Mutations in an antibody Fv modelled against the toxin HigB-2

The binder covers a surface of the bacterial toxin HigB-2 formed by an acidic helical stretch near the N-terminus, a helix near the C-terminus and the adjoining loops. All structures and outcomes here come from computation, and none is a laboratory measurement.

Target sequence: MALYTFIELPPFESLRDELFDDQGYSELQYHLLEHPESGVVIPGTGGCRKLRWSVNGKGKRGGARVIYFLRLAQGHIVMIAAYGKGERDDLPRSWLKRIKEAYEHEQNQKSR

Starting Fv: VH: QVQLQQSDAELVKPGASVKISCKASGYTFTNPKIHWVKQKPEQGLEWIGYISLEKGYTKYNEKFKGKATLTADKSSSTAYMQLNSLTSEDSAVYFCKMFKGNYWGQGTTLTVSS VL: DIVMTQSQKFMSTSLGNRVSVTCKASQNIMNVLAWFQQKPGQSPKTLIYSASNRHSGVPDRFTGSGSGTDFTLTINNVQSEDLAEYFCQQSMSYPYTFGGGTKLEIK

Computed backbone of the complex, before any changes:
């Protein structure tokens, strides 16, 4: 089993607190460590994935959506956003693509 | 019960450096990020950057590159911010913040006086 | 950089009234916005996250609304303890940026 590092992008960092307590987030991370490709690829995003997830935090039950992408060669799982089922229908695909491209551009400059 | 405890107020001369600490306790997340925020009277709040406590990953507001250096000691769960080449413009209250759970430190007042 | 604008620097009101503090982002930030309260001599305290969700322990007379570029913090039934400065902050992209603040005075 490969060891991955979770990289939390700004939208995910602030949206996660709405959906997860510490245990719930740890359960999500464990799942992604074992099944990094379990989210469905979102067309037109250059590889962003949408994972449907059950949330058990702060006494709430419900479905959630987690948006992320993989940099498996670098050992990274990059978390973009999270939101509750029905909270919003779609994140703009072009926005997701730009977020991923901006992250990858920045990482390429650091890795020089 | 997350708590962020910052070091005491500092009075320093122009041209010196200072190192402000932020000790985190009561968290259960791995590798939490500690963010730093500057507050000047009349000028509001500015985000300086963050450091992750276990891996030491940093992100800086470009405005503060060269002014601020963020480090961490994971054995003590303490983040540090060093401010270099101090001027009166650096006089401010500095907060650390854990974005997960929205916890703020009590603030550290820095006064740079000739 | 995303500029966050709070057009009202100062507001004055009476106990029991309703006030609205506005915040405008220079570009679309969806709902990735927080509101903070800072009382004199204290550190900031989170009131609202994700534009409309109250942080734990925040009275329900505080409500947040808006998405995209225009956001509002509404304080119903203003109490004397609400004497504070209120800031918005976006966390959609680096660098994180804050509004200039709105000081609420109570007559």
């Amino acid at each position: 089993m490969a060891l991955y590092t979770f990289i939390e992008l700004p939208p995910f960092e602030s949206l996660r607190d709405e959906l997860f307590d510490d245990q719930g987030y740890s359960e999500l991370q464990y799942h992604l460590l074992e099944h990094p490709e379990s989210g469905v690829v979102i067309p037109g995003t250059g590889g962003c994935r949408k994972l449907r997830w059950s949330v058990n935090g702060k006494g709430k039950r419900g479905g959630a959506r987690v948006i992320y992408f993989l940099r498996l060669a670098q050992g990274h799982i990059v978390m973009i956003a999270a939101y509750g089922k029905g909270e919003r229908d779609d994140l703009p695909r072009s926005w997701l693509k730009r977020i991923k491209e901006a992250y990858e551009h920045e990482q390429n400059q650091k890795s020089r | 019960q997350v708590q962020l405890q910052q070091s005491d107020a500092e009075l320093v001369k122009p041209g010196a450096s200072v190192k402000i600490s932020c000790k985190a306790s009561g968290y259960t997340f791995t590798n939490p990020k500690i963010h730093w925020v500057k507050q000047k009277p009349e000028q509001g709040l500015e985000w300086i950057g963050y450091i992750s406590l276990e891996k030491g990953y940093t992100k800086y507001n470009e405005k503060f590159k060269g002014k601020a250096t963020l480090t961490a000691d994971k054995s003590s769960s303490t983040a540090y911010m060093q401010l270099n080449s101090l001027t009166s413009e650096d006089s401010a209250v500095y907060f650390c913040k854990m974005f997960k759970g929205n916890y703020w430190g009590q603030g550290t007042t820095l006064t740079v006086s000739s | 950089d995303i500029v966050m604008t709070q057009s009202q620097k100062f507001m004055s009101t009476s106990l029991g009234n309703r006030v609205s503090v506005t915040c405008k982002a220079s570009q679309n930030i969806m709902n990735v916005l927080a509101w903070f309260q800072q009382k004199p001599g204290q550190s900031p305290k989170t009131l609202i996250y994700s534009a409309s969700n109250r942080h734990s322990g925040v009275p329900d007379r505080f409500t947040g609304s808006g998405s995209g570029t225009d956001f509002t913090l509404t304080i119903n039934n203003v109490q004397s303890e609400d004497l504070a400065e209120y800031f918005c902050q976006q966390s959609m992209s680096y660098p994180y940026t804050f509004g200039g603040g709105t000081k609420l005075e109570i007559k």

Numbering is sequential along each chain. Binder residues carry the prefix VH or VL, and unprefixed residues belong to the target. Each variant is compared with the parent sequence, meaning the best design up to that point.

The binder carrying VH K100E, VH G101N, VL N53R and VL S91E is predicted to underperform the parent sequence. In the parent, VH K100 lies against the like-charged R16, the VH G101 backbone hydrogen-bonds to D17, and VL N53 and VL S91 hydrogen-bond to E18 and S14. The variant has no reliable pose, and the loss cannot be assigned to one mutation.

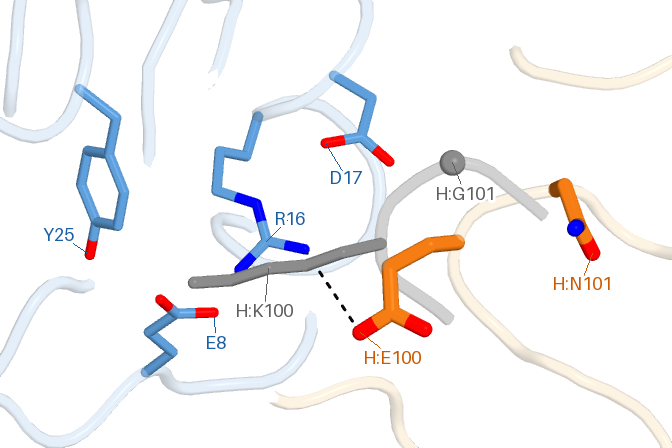
VH K100E and VH G101N with target R16 and D17, showing old side chains in gray, new ones in orange and target residues in blue. Only one of the repeated predictions is pictured each time, with dashes for its possible hydrogen bonds; the text counts only contacts that most of the models share.

For VL S50R, the prediction in a word is worse. The serine only grazes S14, L15 and E18. Arginine could in principle pair with E18, but no dependable pose emerges, perhaps because the long side chain is hard to accommodate.

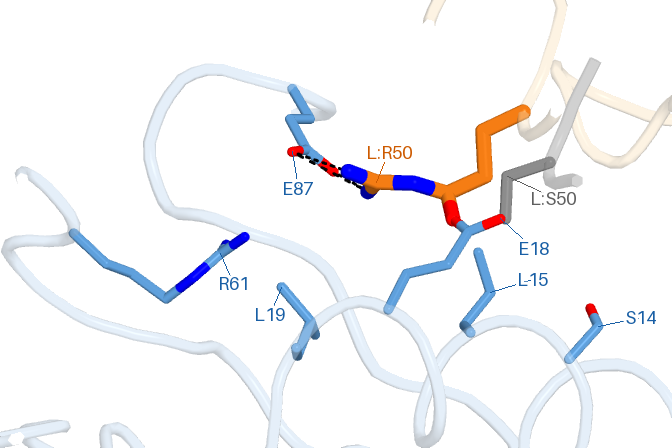
VL S50R with target S14, L15 and E18.

VL S93W renders the binder more potent in the prediction. The serine hardly reaches P10, whereas the tryptophan packs against I99. VL V32 also gains contact with L15, and VL M92 with P11. The large indole probably covers nonpolar surface that serine leaves open. This mutation enters the parent sequence.

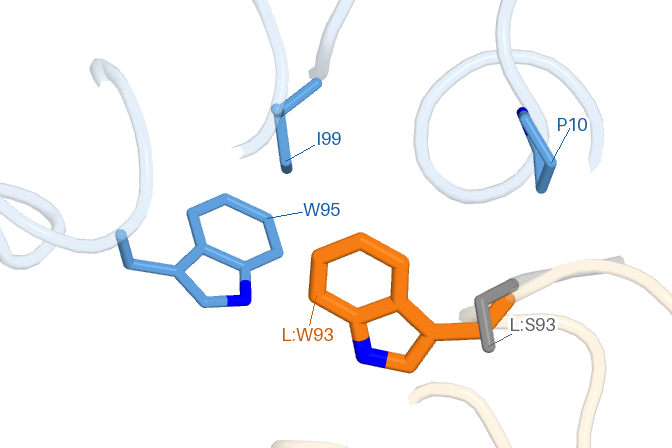
VL S93W with target P10, W95 and I99.

The VL Y96N variant loses much of its predicted affinity. The tyrosine rests on P10 and hydrogen-bonds to E13, while the asparagine variant cannot be placed with confidence. Aromatic rings pack well against proline, and a small amide is probably a poor substitute.

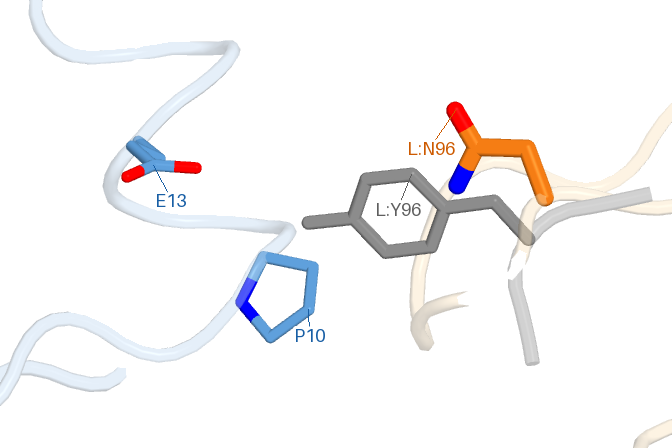
VL Y96N with target P10 and E13.

With VH Y57H, VH K59N, VH G101K and VL Y94H, the binder is expected to bind far less tightly than the parent. The mutations replace tyrosines that pack on T5 and I7 (VH Y57) and P10 (VL Y94), remove the VH K59 salt bridge to E106, and alter the glycine bonded to D17. The resulting pose is uncertain, and any of these could contribute.

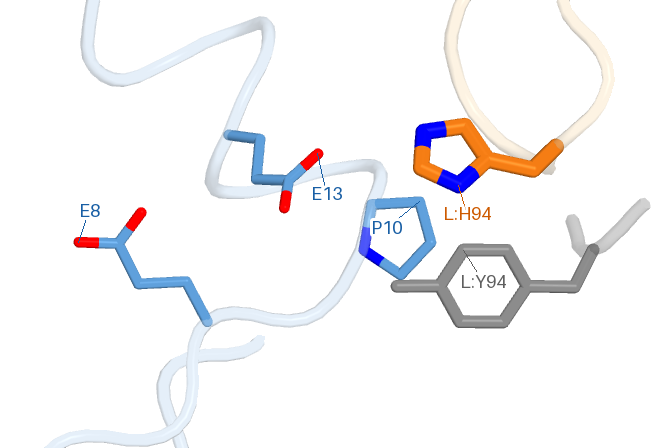
VL Y94H with target E8, P10 and E13.

The binder carrying VH T28H falls short of the parent in modelled binding. The threonine makes only glancing contact with D22, and histidine yields no trustworthy pose. So light a contact does not explain the loss.

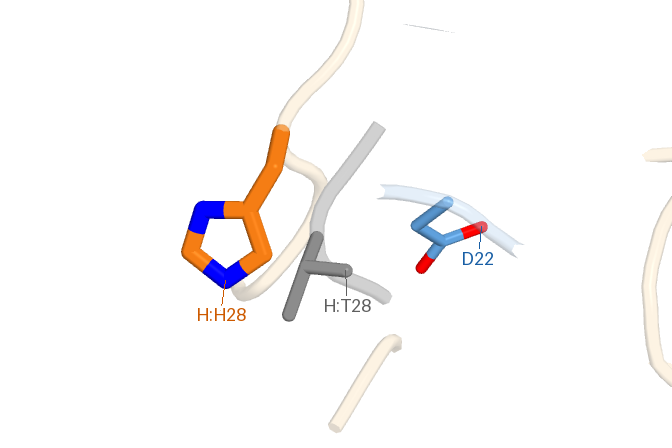
VH T28H with target D22.

Together, VH F29H, VH F99W, VL Y49H and VL S91V are computed to be worse. The three original aromatic residues lie against D22, E13 and E18, respectively, and VL S91 hydrogen-bonds to S14 through both backbone and side chain. Valine lacks the hydroxyl, which may matter, but the variant's placement is unresolved.

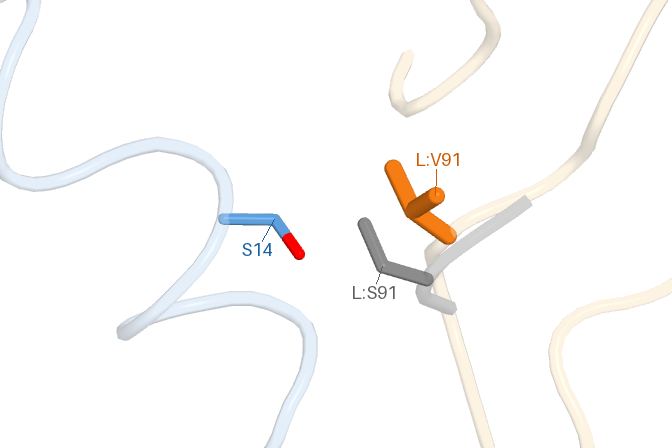
VL S91V with target S14.

VH K100P with VL Y96R renders the binder far less potent in the model, with no settled pose. In this parent, VH K100 forms salt bridges with D17 and D22. Proline removes that charge and constrains the loop, while arginine replaces the ring on P10, so both mutations are plausible causes.

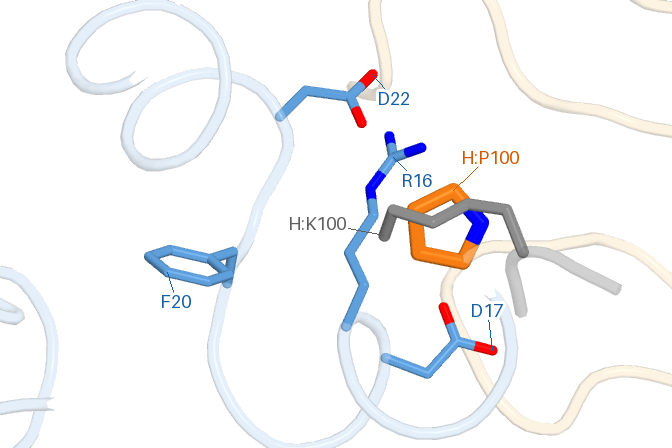
VH K100P with target R16, D17 and D22.

The variant with VL N31V and VL Y49T gains predicted affinity. VL N31 brushes L15, E18 and R88, and the valine retains light contact with L15 and R88. At framework position VL 49, tyrosine packing on E18 gives way to a marginal threonine contact. The pose shifts, bringing VL W93 onto P11 and taking VH F99 off E13. The local contacts do not account for the gain, which may come from this repositioning. Both mutations are carried forward.

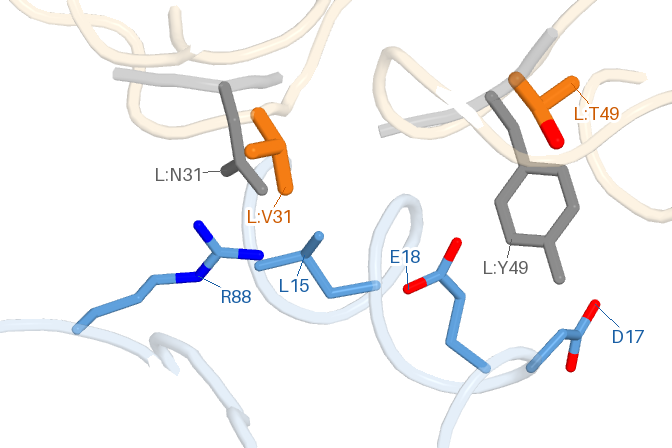
VL N31V and VL Y49T with target L15, E18 and R88.

With VH Y57E, VL M30E, VL N53K and VL Y96F, the binder is predicted to bind far more tightly than the parent. VL M30 packs on R88 and L91, whereas the glutamate forms a salt bridge with R88 and lies against L91, P92 and W95. VL K53 turns a faint contact with E18 into packing and adds a salt bridge to E87. VL F96 keeps the ring on P10, and neither residue at VH 57 has a steady target contact.

Elsewhere, VL N28 gains packing and a backbone hydrogen bond with W95. VL V32 meets P11 as VL M92 and VL W93 leave it, and VL S50 loses a hydrogen bond to E18. Charge pairing with the adjacent E87 and R88 is a plausible source of the gain, although no mutation is isolated. All four join the parent sequence.

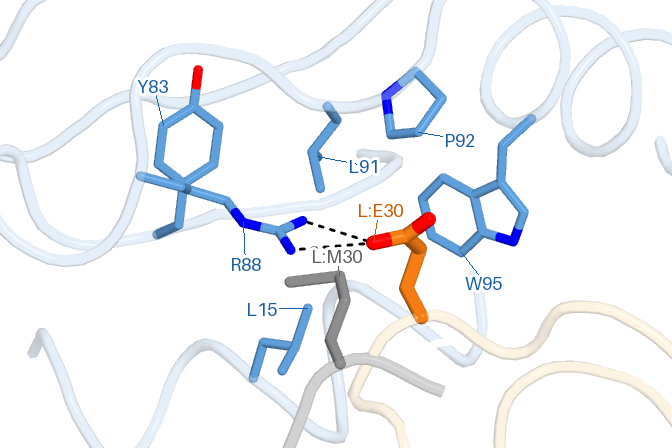
VL M30E with target R88, L91, P92 and W95.

The binder carrying VL S50Q, VL M92W, VL W93Y and VL F96W is predicted to underperform the parent by a wide margin. VL Q50 gains a hydrogen bond to E18, VL W92 adds P11 to the methionine's contacts with W95 and I99, and VL W96 stays on P10. However, the parent's VL W93 now spans L9, P10, I99, A102, Y103 and E106, and tyrosine merely skims P10. That loss, with the VL N28 hydrogen bond to W95, probably outweighs the additions.

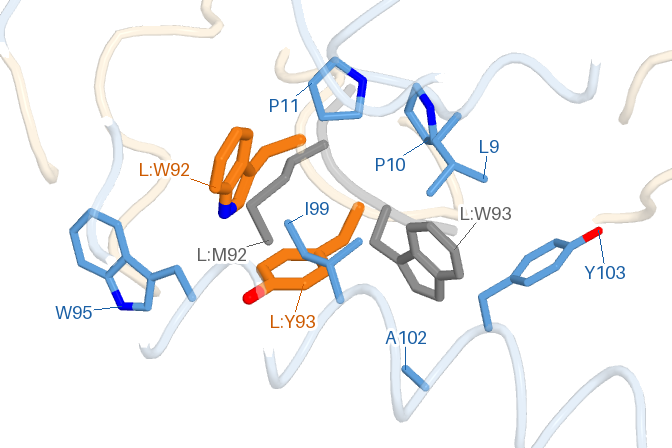
VL W93Y and VL M92W with target P10, P11, W95 and I99.

For VL E30P with VL S91Y, the computed verdict is much worse. Proline keeps contact with L91 and W95 but gives up P92 and the R88 salt bridge. Tyrosine packs on S14 and still hydrogen-bonds to it, though the backbone bond is gone. VH K100 also loses its salt bridge to D22. The missing polar interactions may explain the decline.

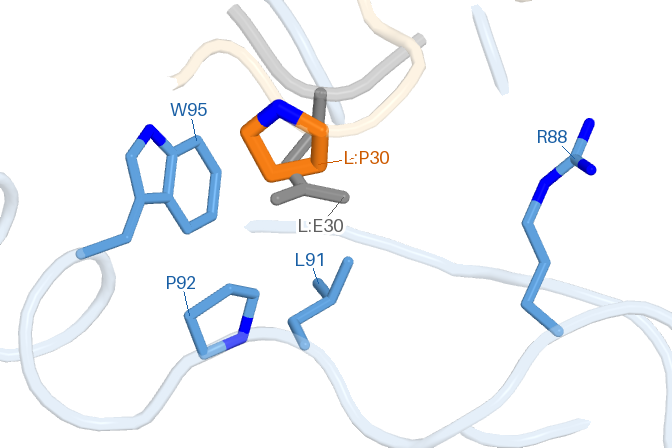
VL E30P with target R88, L91, P92 and W95.

VL V32A renders the binder far less potent in the prediction. Valine packs on P11, while alanine makes no stable target contact. The backbone hydrogen bonds from VL N28 to W95 and from VL S91 to S14 also disappear, suggesting that this small packing contact helps seat the neighbouring loops.

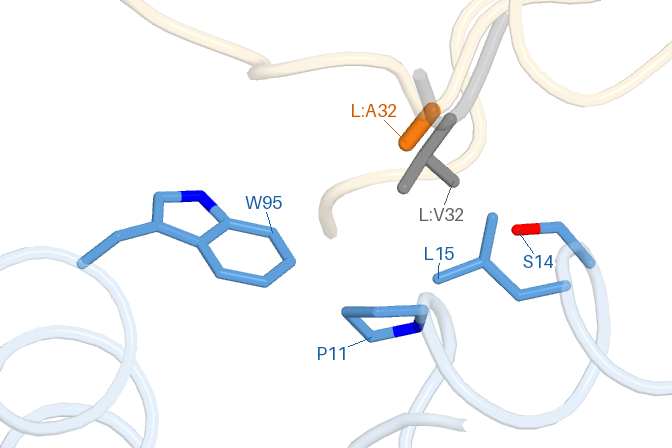
VL V32A with target P11, S14 and W95.

The variant with VH K100H, VL V32Y, VL W93F and VL F96I loses a large part of its modelled affinity. Histidine hydrogen-bonds to R16 and packs on R16 and D17, but lacks the lysine's salt bridges. VL Y32 reaches L15 as well as P11, and VL I96 remains on P10. VL F93 only grazes P10, W95 and I99, and the backbone bonds to W95 and S14 are lost. New VH contacts with E8 and E13 apparently do not compensate.

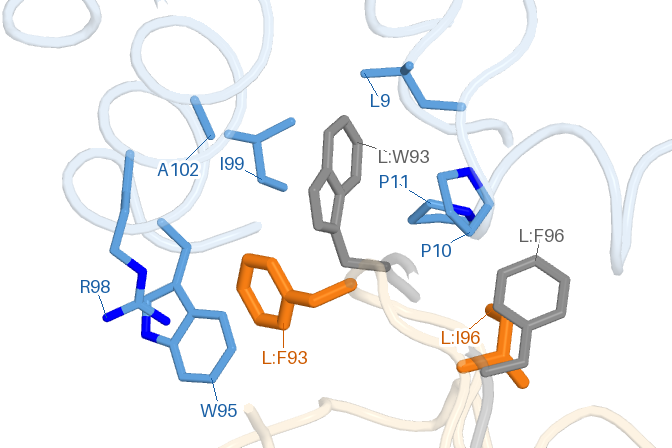
VL W93F and VL F96I with target P10, W95 and I99.

With VL N28Y, VL V32W, VL M92Y and VL W93T, the binder is expected to bind far less tightly, and its pose is undetermined. The parent residues cover W95, P11, I99 and the surface around A102. Enlarging three of them while shrinking the tryptophan probably spoils the fit.

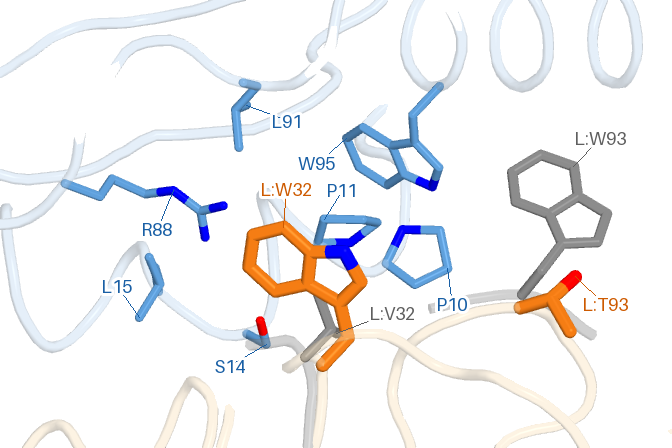
VL V32W and VL W93T with target P10, P11 and W95.

The binder carrying VH K100L and VL Y94K falls far behind the parent in predicted binding, with no credible pose. Leucine removes the like charge beside R16 but cannot form salt bridges with D17 and D22, and lysine replaces a ring packed on P10. Either loss could be responsible.

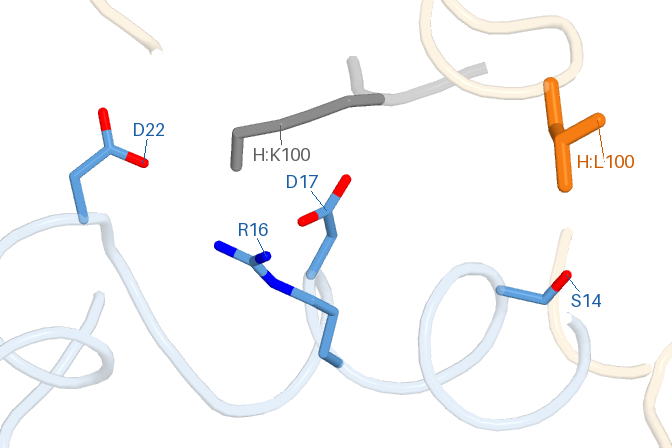
VH K100L, laid onto the earlier design's pose, with target R16, D17 and D22.

The prediction for VH K33F, VL V32S, VL K53N and VL M92Y is, in short, much worse. The mutations remove the lysines paired with E13 and E87, put a small polar residue in place of the valine on P11, and replace the methionine on W95 and I99. The model finds no firm placement, so their effects cannot be separated.

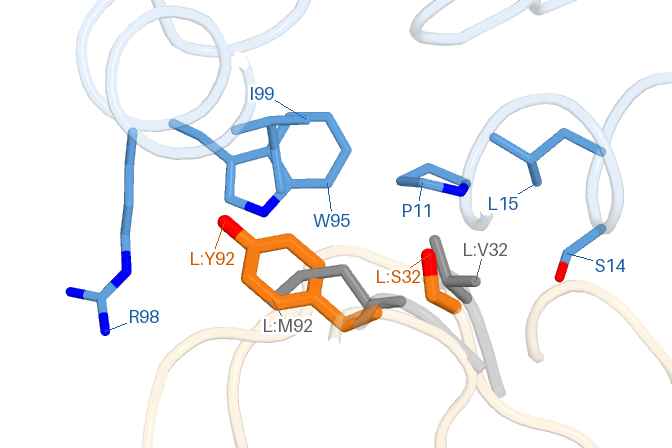
VL M92Y and VL V32S, laid onto the earlier design's pose, with target P11, W95 and I99.

VH K33F, VH K100P, VL W93D and VL F96R render the binder far less potent in the model, without a reliable pose. The lysines that pair with E13, D17 and D22 are gone, and charged residues replace the rings on P10 and I99. Both charge pairing and nonpolar packing probably suffer.

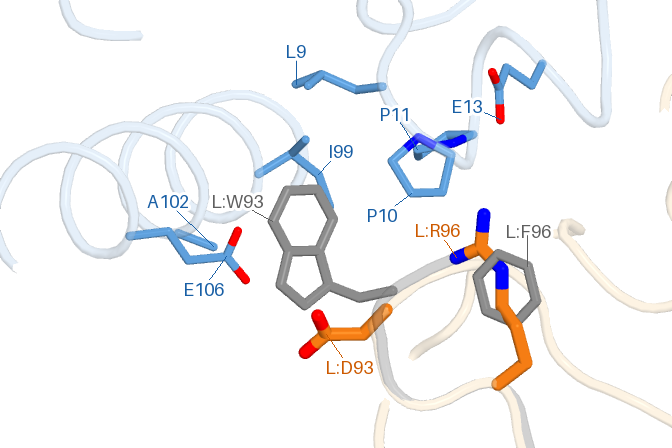
VL W93D and VL F96R, laid onto the earlier design's pose, with target P10, E13 and I99.

The best design overall carries VH Y57E and VL M30E, N31V, Y49T, N53K, S93W and Y96F. It is predicted to bind far better than the starting Fv, and its interface is modelled with confidence.

Final Fv: VH: QVQLQQSDAELVKPGASVKISCKASGYTFTNPKIHWVKQKPEQGLEWIGYISLEKGETKYNEKFKGKATLTADKSSSTAYMQLNSLTSEDSAVYFCKMFKGNYWGQGTTLTVSS VL: DIVMTQSQKFMSTSLGNRVSVTCKASQNIEVVLAWFQQKPGQSPKTLITSASKRHSGVPDRFTGSGSGTDFTLTINNVQSEDLAEYFCQQSMWYPFTFGGGTKLEIK

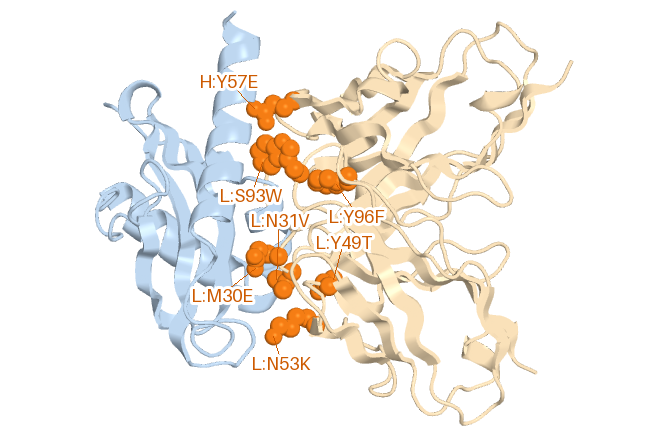
The whole final complex, with the target in pale blue, the binder in pale orange and side chains that differ from the start as orange spheres.

The predictions favor a binder that covers the nonpolar surface around P10, P11, W95 and I99. Single mutations give the clearest support, pointing to tryptophan at VL 93, valine over alanine at VL 32, and an aromatic ring over asparagine at VL 96, where phenylalanine serves in the best design. VL M92 and VL Y94 complete this packing.

Around that surface, the predictions favor complementary charges, although the evidence comes from combined mutations. Lysines at VH 33, VH 59, VH 100 and VL 53 meet E13, E106, the D17 and D22 pair, and E87, respectively, while glutamate at VL 30 meets R88. Small or polar residues supply hydrogen bonds: VL S91 to S14, VL N28 to W95, VL T49 to E18, VH G101 to D17 and VH T28 to D22. The changes to avoid, on these predictions, are smaller residues at VL 93, charged replacements for the rings on P10, removal of the paired charges, and arginine at VL 50 or histidine at VH 28, where a light existing contact does not mean that a larger side chain will help.